# Designing a minibinder for CcmA, one side chain at a time

The target is the cell shape determination protein CcmA from a Halobacteriovoraceae bacterium. The site is a run of strands and loops toward its C-terminal end, and the binder is an 80-residue miniprotein.

Target sequence: MKESDFKSLNFTLLGKNSEYEGDLRISGDTVVNCRVKGTLTILDGAKLTLEREAFVEGSIYCQDIEIFGEVKGSISASGSMTVRASGRVSGIINAQNLSVYPGALLNIEGKAQDQTVS

Starting binder: GKEFYFKNVQIQMKGTINMSFKEFTKRIAIAIKQAEKKYGKKKKEYEVRINEKGNFEVYDAKSGKKLEELSEEDFKELEQ

Co-folded model of the target and the binder:
Amino acid sequence: MKESDFKSLNFTLLGKNSEYEGDLRISGDTVVNCRVKGTLTILDGAKLTLEREAFVEGSIYCQDIEIFGEVKGSISASGSMTVRASGRVSGIINAQNLSVYPGALLNIEGKAQDQTVS
Amino acid sequence: GKEFYFKNVQIQMKGTINMSFKEFTKRIAIAIKQAEKKYGKKKKEYEVRINEKGNFEVYDAKSGKKLEELSEEDFKELEQ
């Protein structure tokens, strides 16, 4: 990665050994590797990655999300959701596309259209 | 049509799923409804597992007994 590319990169890391509570609105690609309680909103269609030590309790709003850590609450992804082998998700999830890998655990609620009425 | 709600469905992944979220939730709903049809509608004691073939297995959460296994072909028939 050239230095000029790095300067234009809109990137945020919430590293381990930190804790956040409240409403977080972040622009650009974001990596979380810590505990977050409250609302996490990723702006501008950027990607959210929850690393293995991430624990988010509350609501997540984003476009694309990749989950190695744990989420309790809700996820509203306007694009794709990927839950990796270590990922643990409980609550209400919504996405356009879903990729879930062996080892992942989900405890979810949702709804589907009943196909018996047309 | 009417909406089918599912709540507290535990899902263990033994294989990979890559599909639209709408299709995924529909398949979960179908799998639970099939189990409810045979074993009763009052309980949310089912656990879903996606095996290495990509089939949706339904288990009795308390006993660990396998109740159903639905393949891609099964879903094509049940979604009609």

Every structure and binding outcome here is computed, not measured in an experiment. Each variant makes one change to the reference, meaning the best design so far, which is initially the starting binder. Changes always refer to binder residues.

## Phe24→Leu

Is Phe24→Leu enhancing, neutral or detrimental for affinity?

Prediction: Strongly detrimental. Phe24, in the binder's first helix, rests against target Leu98. With leucine, the complex cannot be modelled reliably. The smaller side chain may leave a gap in the hydrophobic packing that the ring fills.

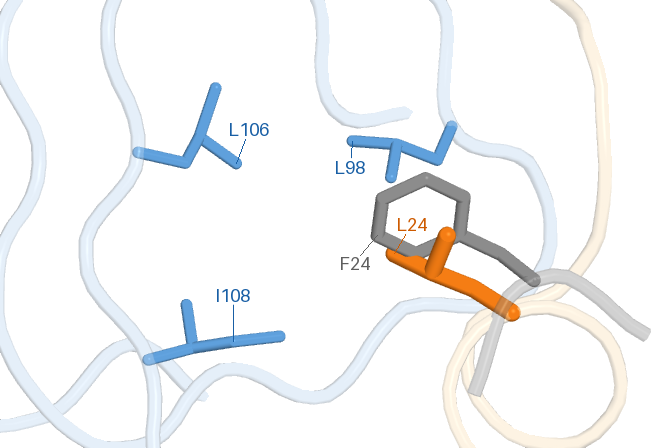
Phe24→Leu near target Leu98, Leu106 and Ile108, with the old side chain gray, the new one orange and target residues blue. Dashes in these pictures mark polar contacts in a single prediction; the discussion ignores those that don't recur across predictions.

## Val9→Ala

Does the binder with Val9→Ala hold on more weakly or more strongly?

Prediction: Much more weakly. Position 9, in the first strand, keeps its backbone hydrogen bond with target Ile108, but neighbouring Gln10 loses contact with target Asn107. Valine's branched side chain favors strands, so alanine may support this stretch less well.

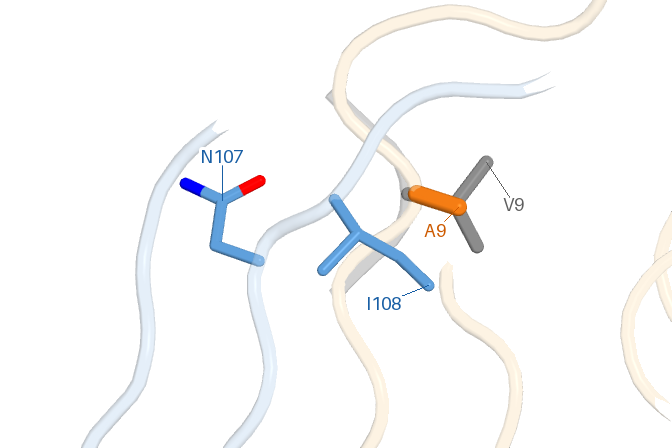
Val9→Ala beside target Asn107 and Ile108.

## Ile17→Arg

Does binding go up, go down or stay flat with Ile17→Arg?

Prediction: Far down. Ile17, in the second strand, pairs its backbone with target Val100, while the arginine variant has no dependable docked structure. A long, charged side chain probably suits this nonpolar neighbourhood poorly.

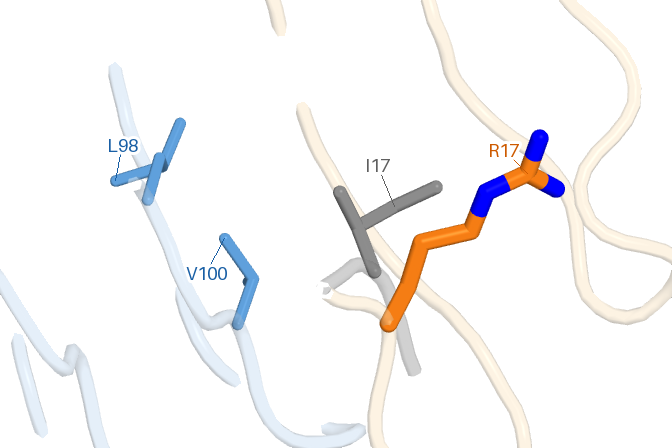
Ile17→Arg beside target Leu98 and Val100.

## Tyr5→Phe

Is binding tighter or looser after Tyr5→Phe?

Prediction: Neither, really. Both rings lie against target Lys111 from the first strand. Tyrosine's hydroxyl appears to add little in this reference, and Tyr5 stays.

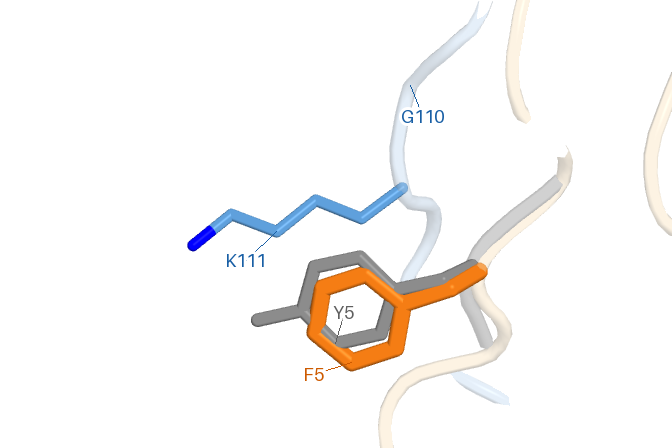
Tyr5→Phe beside target Gly110 and Lys111.

## Met19→Phe

What happens to binding if Met19→Phe is introduced?

Prediction: Binding decreases sharply. Met19, in the second strand, makes a backbone hydrogen bond with target Leu98. With phenylalanine, the binder's placement becomes uncertain. A rigid ring may not fit where flexible methionine does.

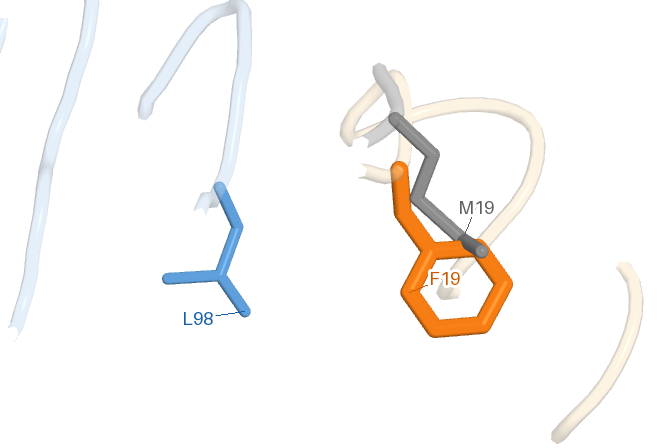
Met19→Phe beside target Leu98.

## Ile11→Lys

Would Ile11→Lys enhance affinity, harm it or leave it alone?

Prediction: It harms it severely. From the first strand, Ile11 bonds to the backbone of target Leu106 and nestles against both Leu106 and Ile108. The lysine variant yields no trustworthy arrangement, plausibly because burying a charge among these hydrocarbon side chains is costly.

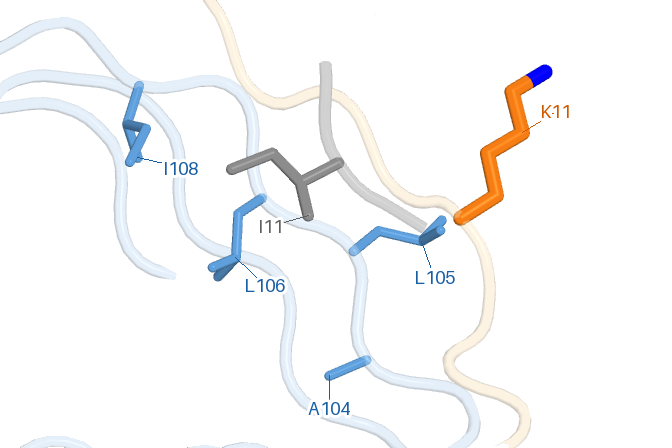
Ile11→Lys, with the variant laid onto the earlier design's pose, near target Ala104, Leu105, Leu106 and Ile108.

## Val9→Tyr

Is the binder with Val9→Tyr weaker or stronger?

Prediction: Much weaker. Valine's backbone pairs with target Ile108, but with tyrosine it is unclear how the binder sits at all. Since alanine also fares badly, this position seems to need something close to valine's size and shape.

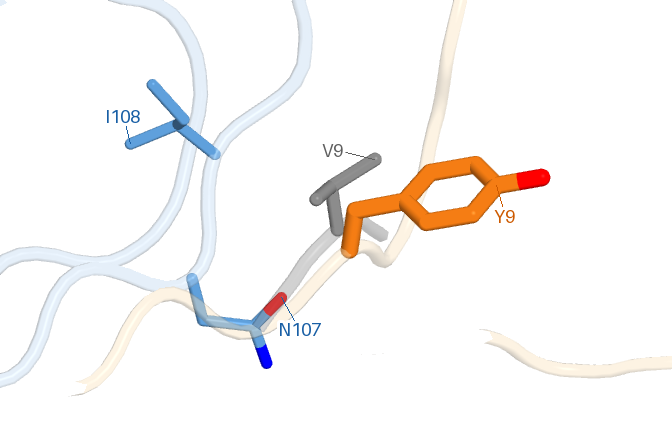
Val9→Tyr beside target Asn107 and Ile108.

## Ile17→Val

Up, down or flat: where does Ile17→Val take binding?

Prediction: Up. The backbone hydrogen bond with target Val100 persists, so the contacts do not explain the gain. Taken with the arginine result, it suggests that a compact, nonpolar side chain fits best. Val17 becomes part of the reference.

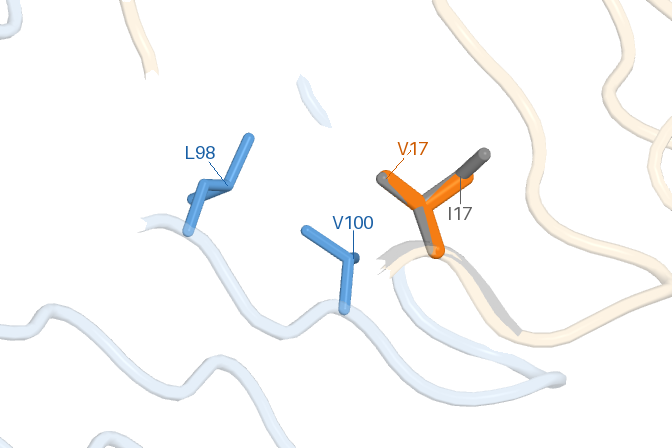
Ile17→Val beside target Leu98 and Val100.

## Lys26→His

Does Lys26→His tighten or loosen binding?

Prediction: It loosens it. Lys26, in the first helix, only grazes target Ala112 and Gln115, whereas histidine settles against Gln115. Closer contact brings no benefit here, perhaps because the ring lacks lysine's flexibility or dependable positive charge.

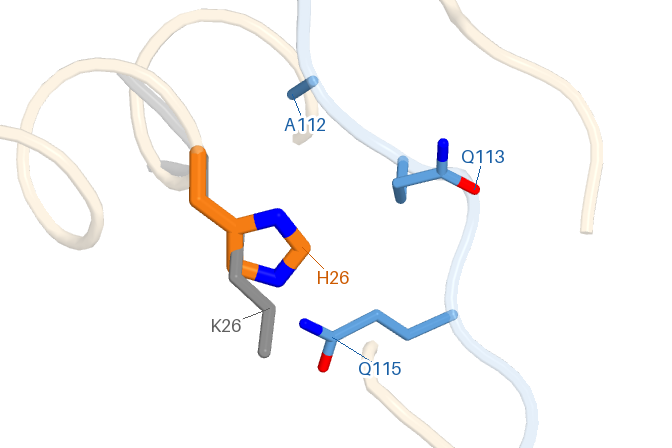
Lys26→His near target Ala112, Gln113 and Gln115.

## Met19→Trp

Suppose Met19→Trp is introduced: how does binding respond?

Prediction: Binding decreases steeply. Methionine's backbone pairing with target Leu98 gives way to a complex too uncertain to interpret. Phenylalanine and tryptophan behave alike, which suggests that this position has little room for an aromatic ring.

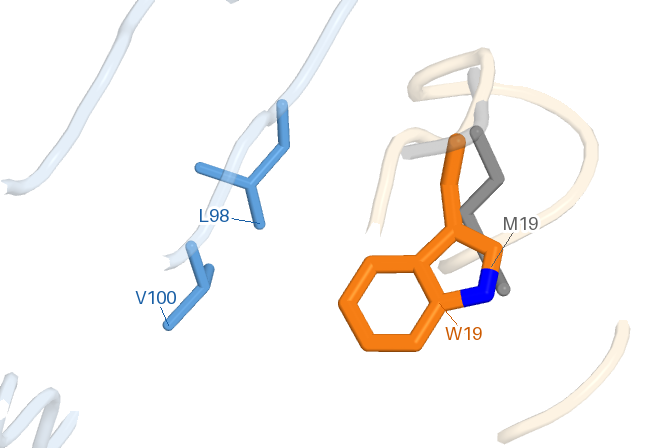
Met19→Trp beside target Leu98 and Val100.

## Lys7→Glu

Is the effect of Lys7→Glu on affinity enhancing, neutral or detrimental?

Prediction: Neutral. Both side chains reach from the first strand to touch target Glu109, although glutamate brings like charges close together. Surrounding water may soften the repulsion. Lys7 stays.

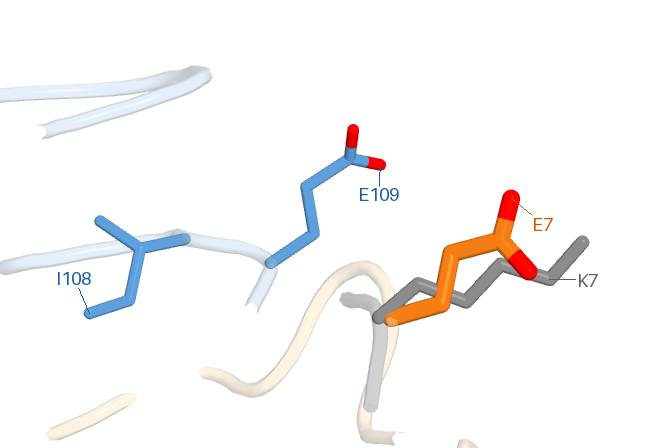
Lys7→Glu beside target Ile108 and Glu109.

## Lys22→Ser

Is binding weaker or stronger with Lys22→Ser?

Prediction: Neither. At this position in the first helix, neither lysine nor serine touches the target consistently, so shortening the side chain has little to disturb. The reference keeps Lys22.

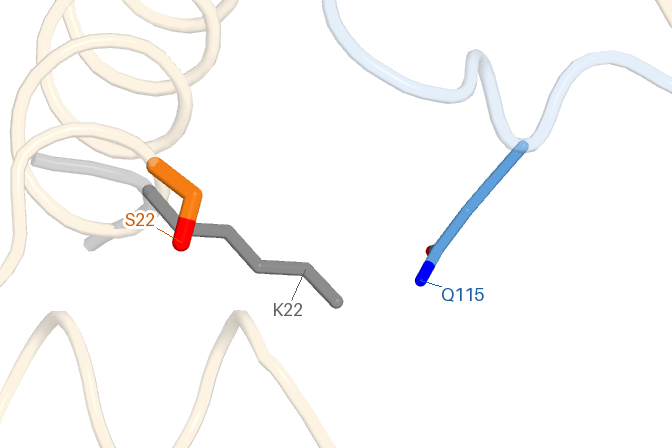
Lys22→Ser, shown with target Gln115.

## Lys26→Arg

Does Lys26→Arg send binding up or down, or leave it flat?

Prediction: Flat. Arginine brushes target Ala112 and Gln115 just as lysine does. Set beside histidine, this suggests that a long, positively charged side chain suits the position. Lys26 remains.

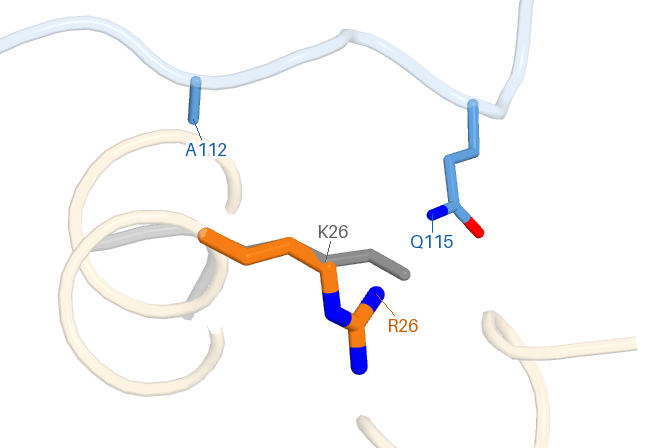
Lys26→Arg near target Ala112 and Gln115.

## Phe21→Met

Is the complex tighter or looser after Phe21→Met?

Prediction: Tighter. Phe21, in the first helix, lies against target Ile93, Asn94, Ala95 and Leu98. Methionine gives up Asn94, keeps the others and reaches target Met81, while the backbone hydrogen bond with target Gln96 survives. Its flexible chain may follow this largely hydrophobic surface better than a flat ring. Met21 joins Val17 in the reference.

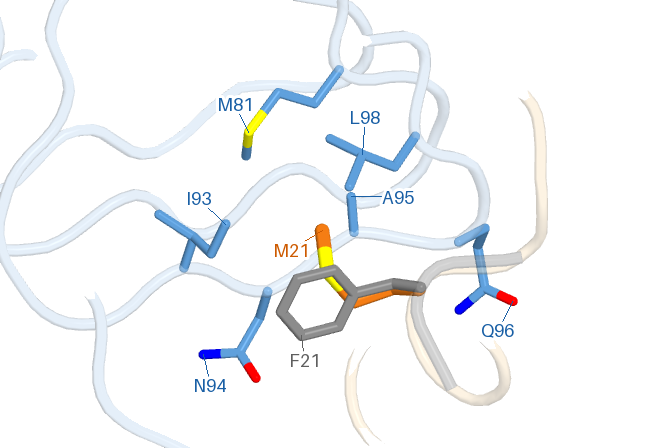
Phe21→Met among target Met81, Ile93, Asn94, Ala95, Gln96 and Leu98.

## Thr16→Gly

What becomes of binding once Thr16→Gly is made?

Prediction: Binding decreases. Thr16, in the loop before the second strand, leans on target Tyr101. Glycine loses that contact and only skims target Val100 and Pro102. The missing side chain and a floppier loop could both contribute.

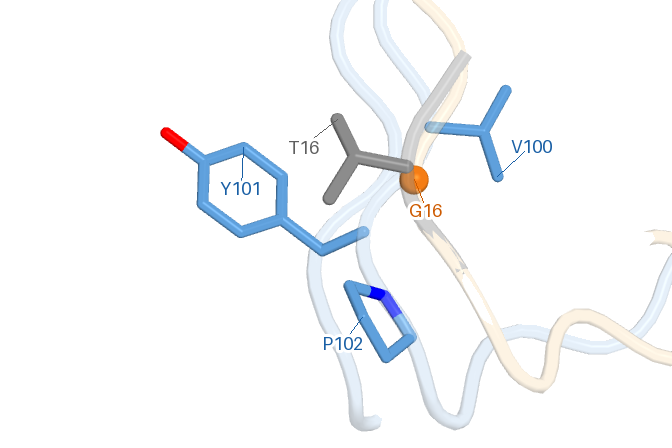
Thr16→Gly near target Val100, Tyr101 and Pro102.

## Asn8→Val

Does Asn8→Val count as enhancing, neutral or detrimental for affinity?

Prediction: Highly detrimental. Valine keeps this first-strand position's backbone hydrogen bond with target Ile108 and adds side-chain contact with it. However, binder Phe6 loses its contact with Ile108, Val9 loses its backbone bond to the same residue, and Met21 parts from target Met81. The new contact seems to come at the expense of the surrounding fit.

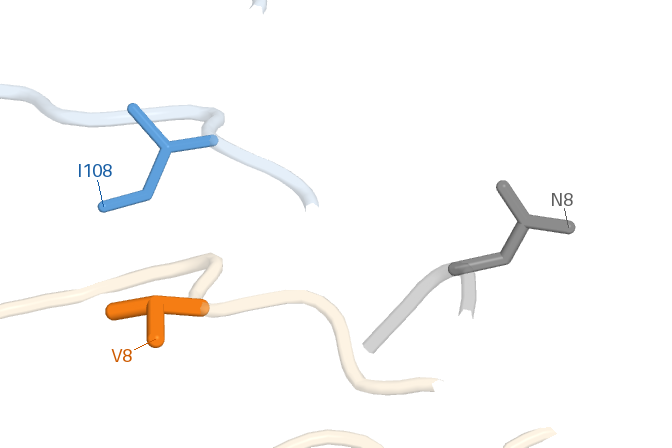
Asn8→Val beside target Ile108, with the old binder laid onto the new pose.

## Thr25→Val

Does Thr25→Val make a weaker or a stronger binder?

Prediction: Stronger. Thr25, in the first helix, makes only glancing contact with target Lys111 and Ala112. Valine sits snugly against both and against Gly110. Replacing a hydroxyl with a methyl keeps the shape and probably makes the side chain easier to bury.

Elsewhere, binder Tyr5 takes over from Lys7 in touching target Glu109, and Lys22 gains a hydrogen bond to the backbone of target Gln113. Val25 is carried into the reference.

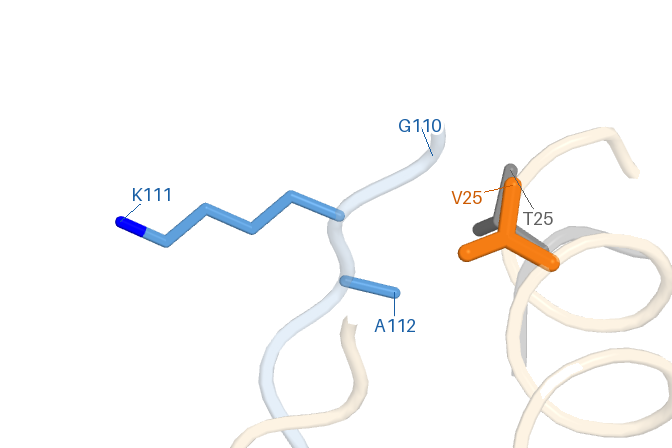
Thr25→Val beside target Gly110, Lys111 and Ala112.

## Lys14→Gly

With Lys14→Gly, is binding up, down or flat?

Prediction: Flat. Lysine and glycine both sit at the fringe of target Pro102, in the loop after the binder's first strand. Binder Met21 loses touch with target Met81 at no clear cost, so that contact alone may not explain methionine's advantage. Lys14 stays.

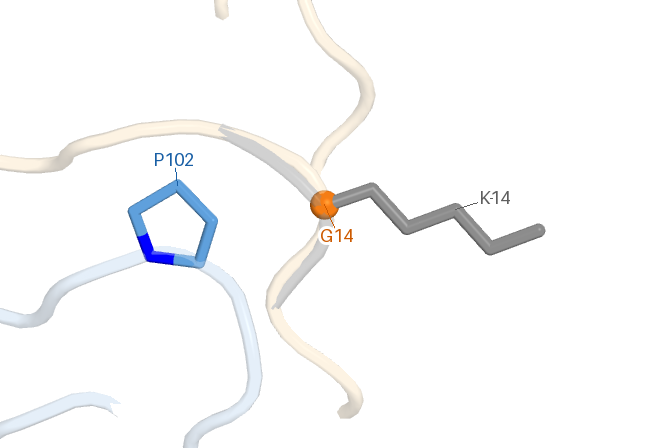
Lys14→Gly near target Pro102.

## The best design

The best design carries Ile17→Val, Phe21→Met and Thr25→Val. It is predicted to bind far better than the starting binder, and its interface is modelled with confidence.

Final binder: GKEFYFKNVQIQMKGTVNMSMKEFVKRIAIAIKQAEKKYGKKKKEYEVRINEKGNFEVYDAKSGKKLEELSEEDFKELEQ

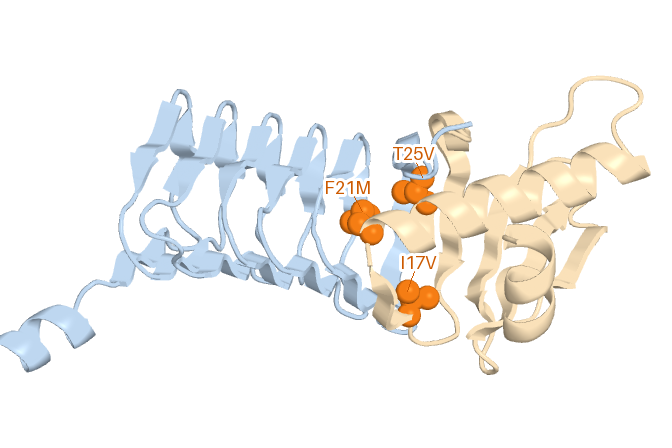
The whole final complex, with the target pale blue, the binder pale orange and side chains that differ from the start as orange spheres.

## What this target wants from a binder

The predictions favor a binder that pairs its backbone with the target's strands. The binder's first strand follows target Gly103 through Ala112, while Val17, Met19 and Met21 bond to target Val100, Leu98 and Gln96.

Around these bonds, the predictions favor nonpolar side chains of the right size. Ile11 meets target Leu106 and Ile108, and Phe24 covers target Leu98 and Leu106. Valine does best among the residues tried at positions 9, 17 and 25, and flexible methionine outperforms aromatic rings at 19 and 21. Position 16 benefits from a side chain against target Tyr101, and position 26 does better with lysine or arginine than with histidine.

The changes to avoid are a positive charge at 11 or 17, a ring at 19, a much smaller or larger residue at 9, leucine at 24 and valine in place of Asn8. Positions 5, 7, 14 and 22 tolerate the substitutions tried, although Tyr5 and Lys22 form hydrogen bonds to the target in the best design and may matter more there. An added contact is no guarantee of better predicted binding, especially when it disturbs the strand pairing around it.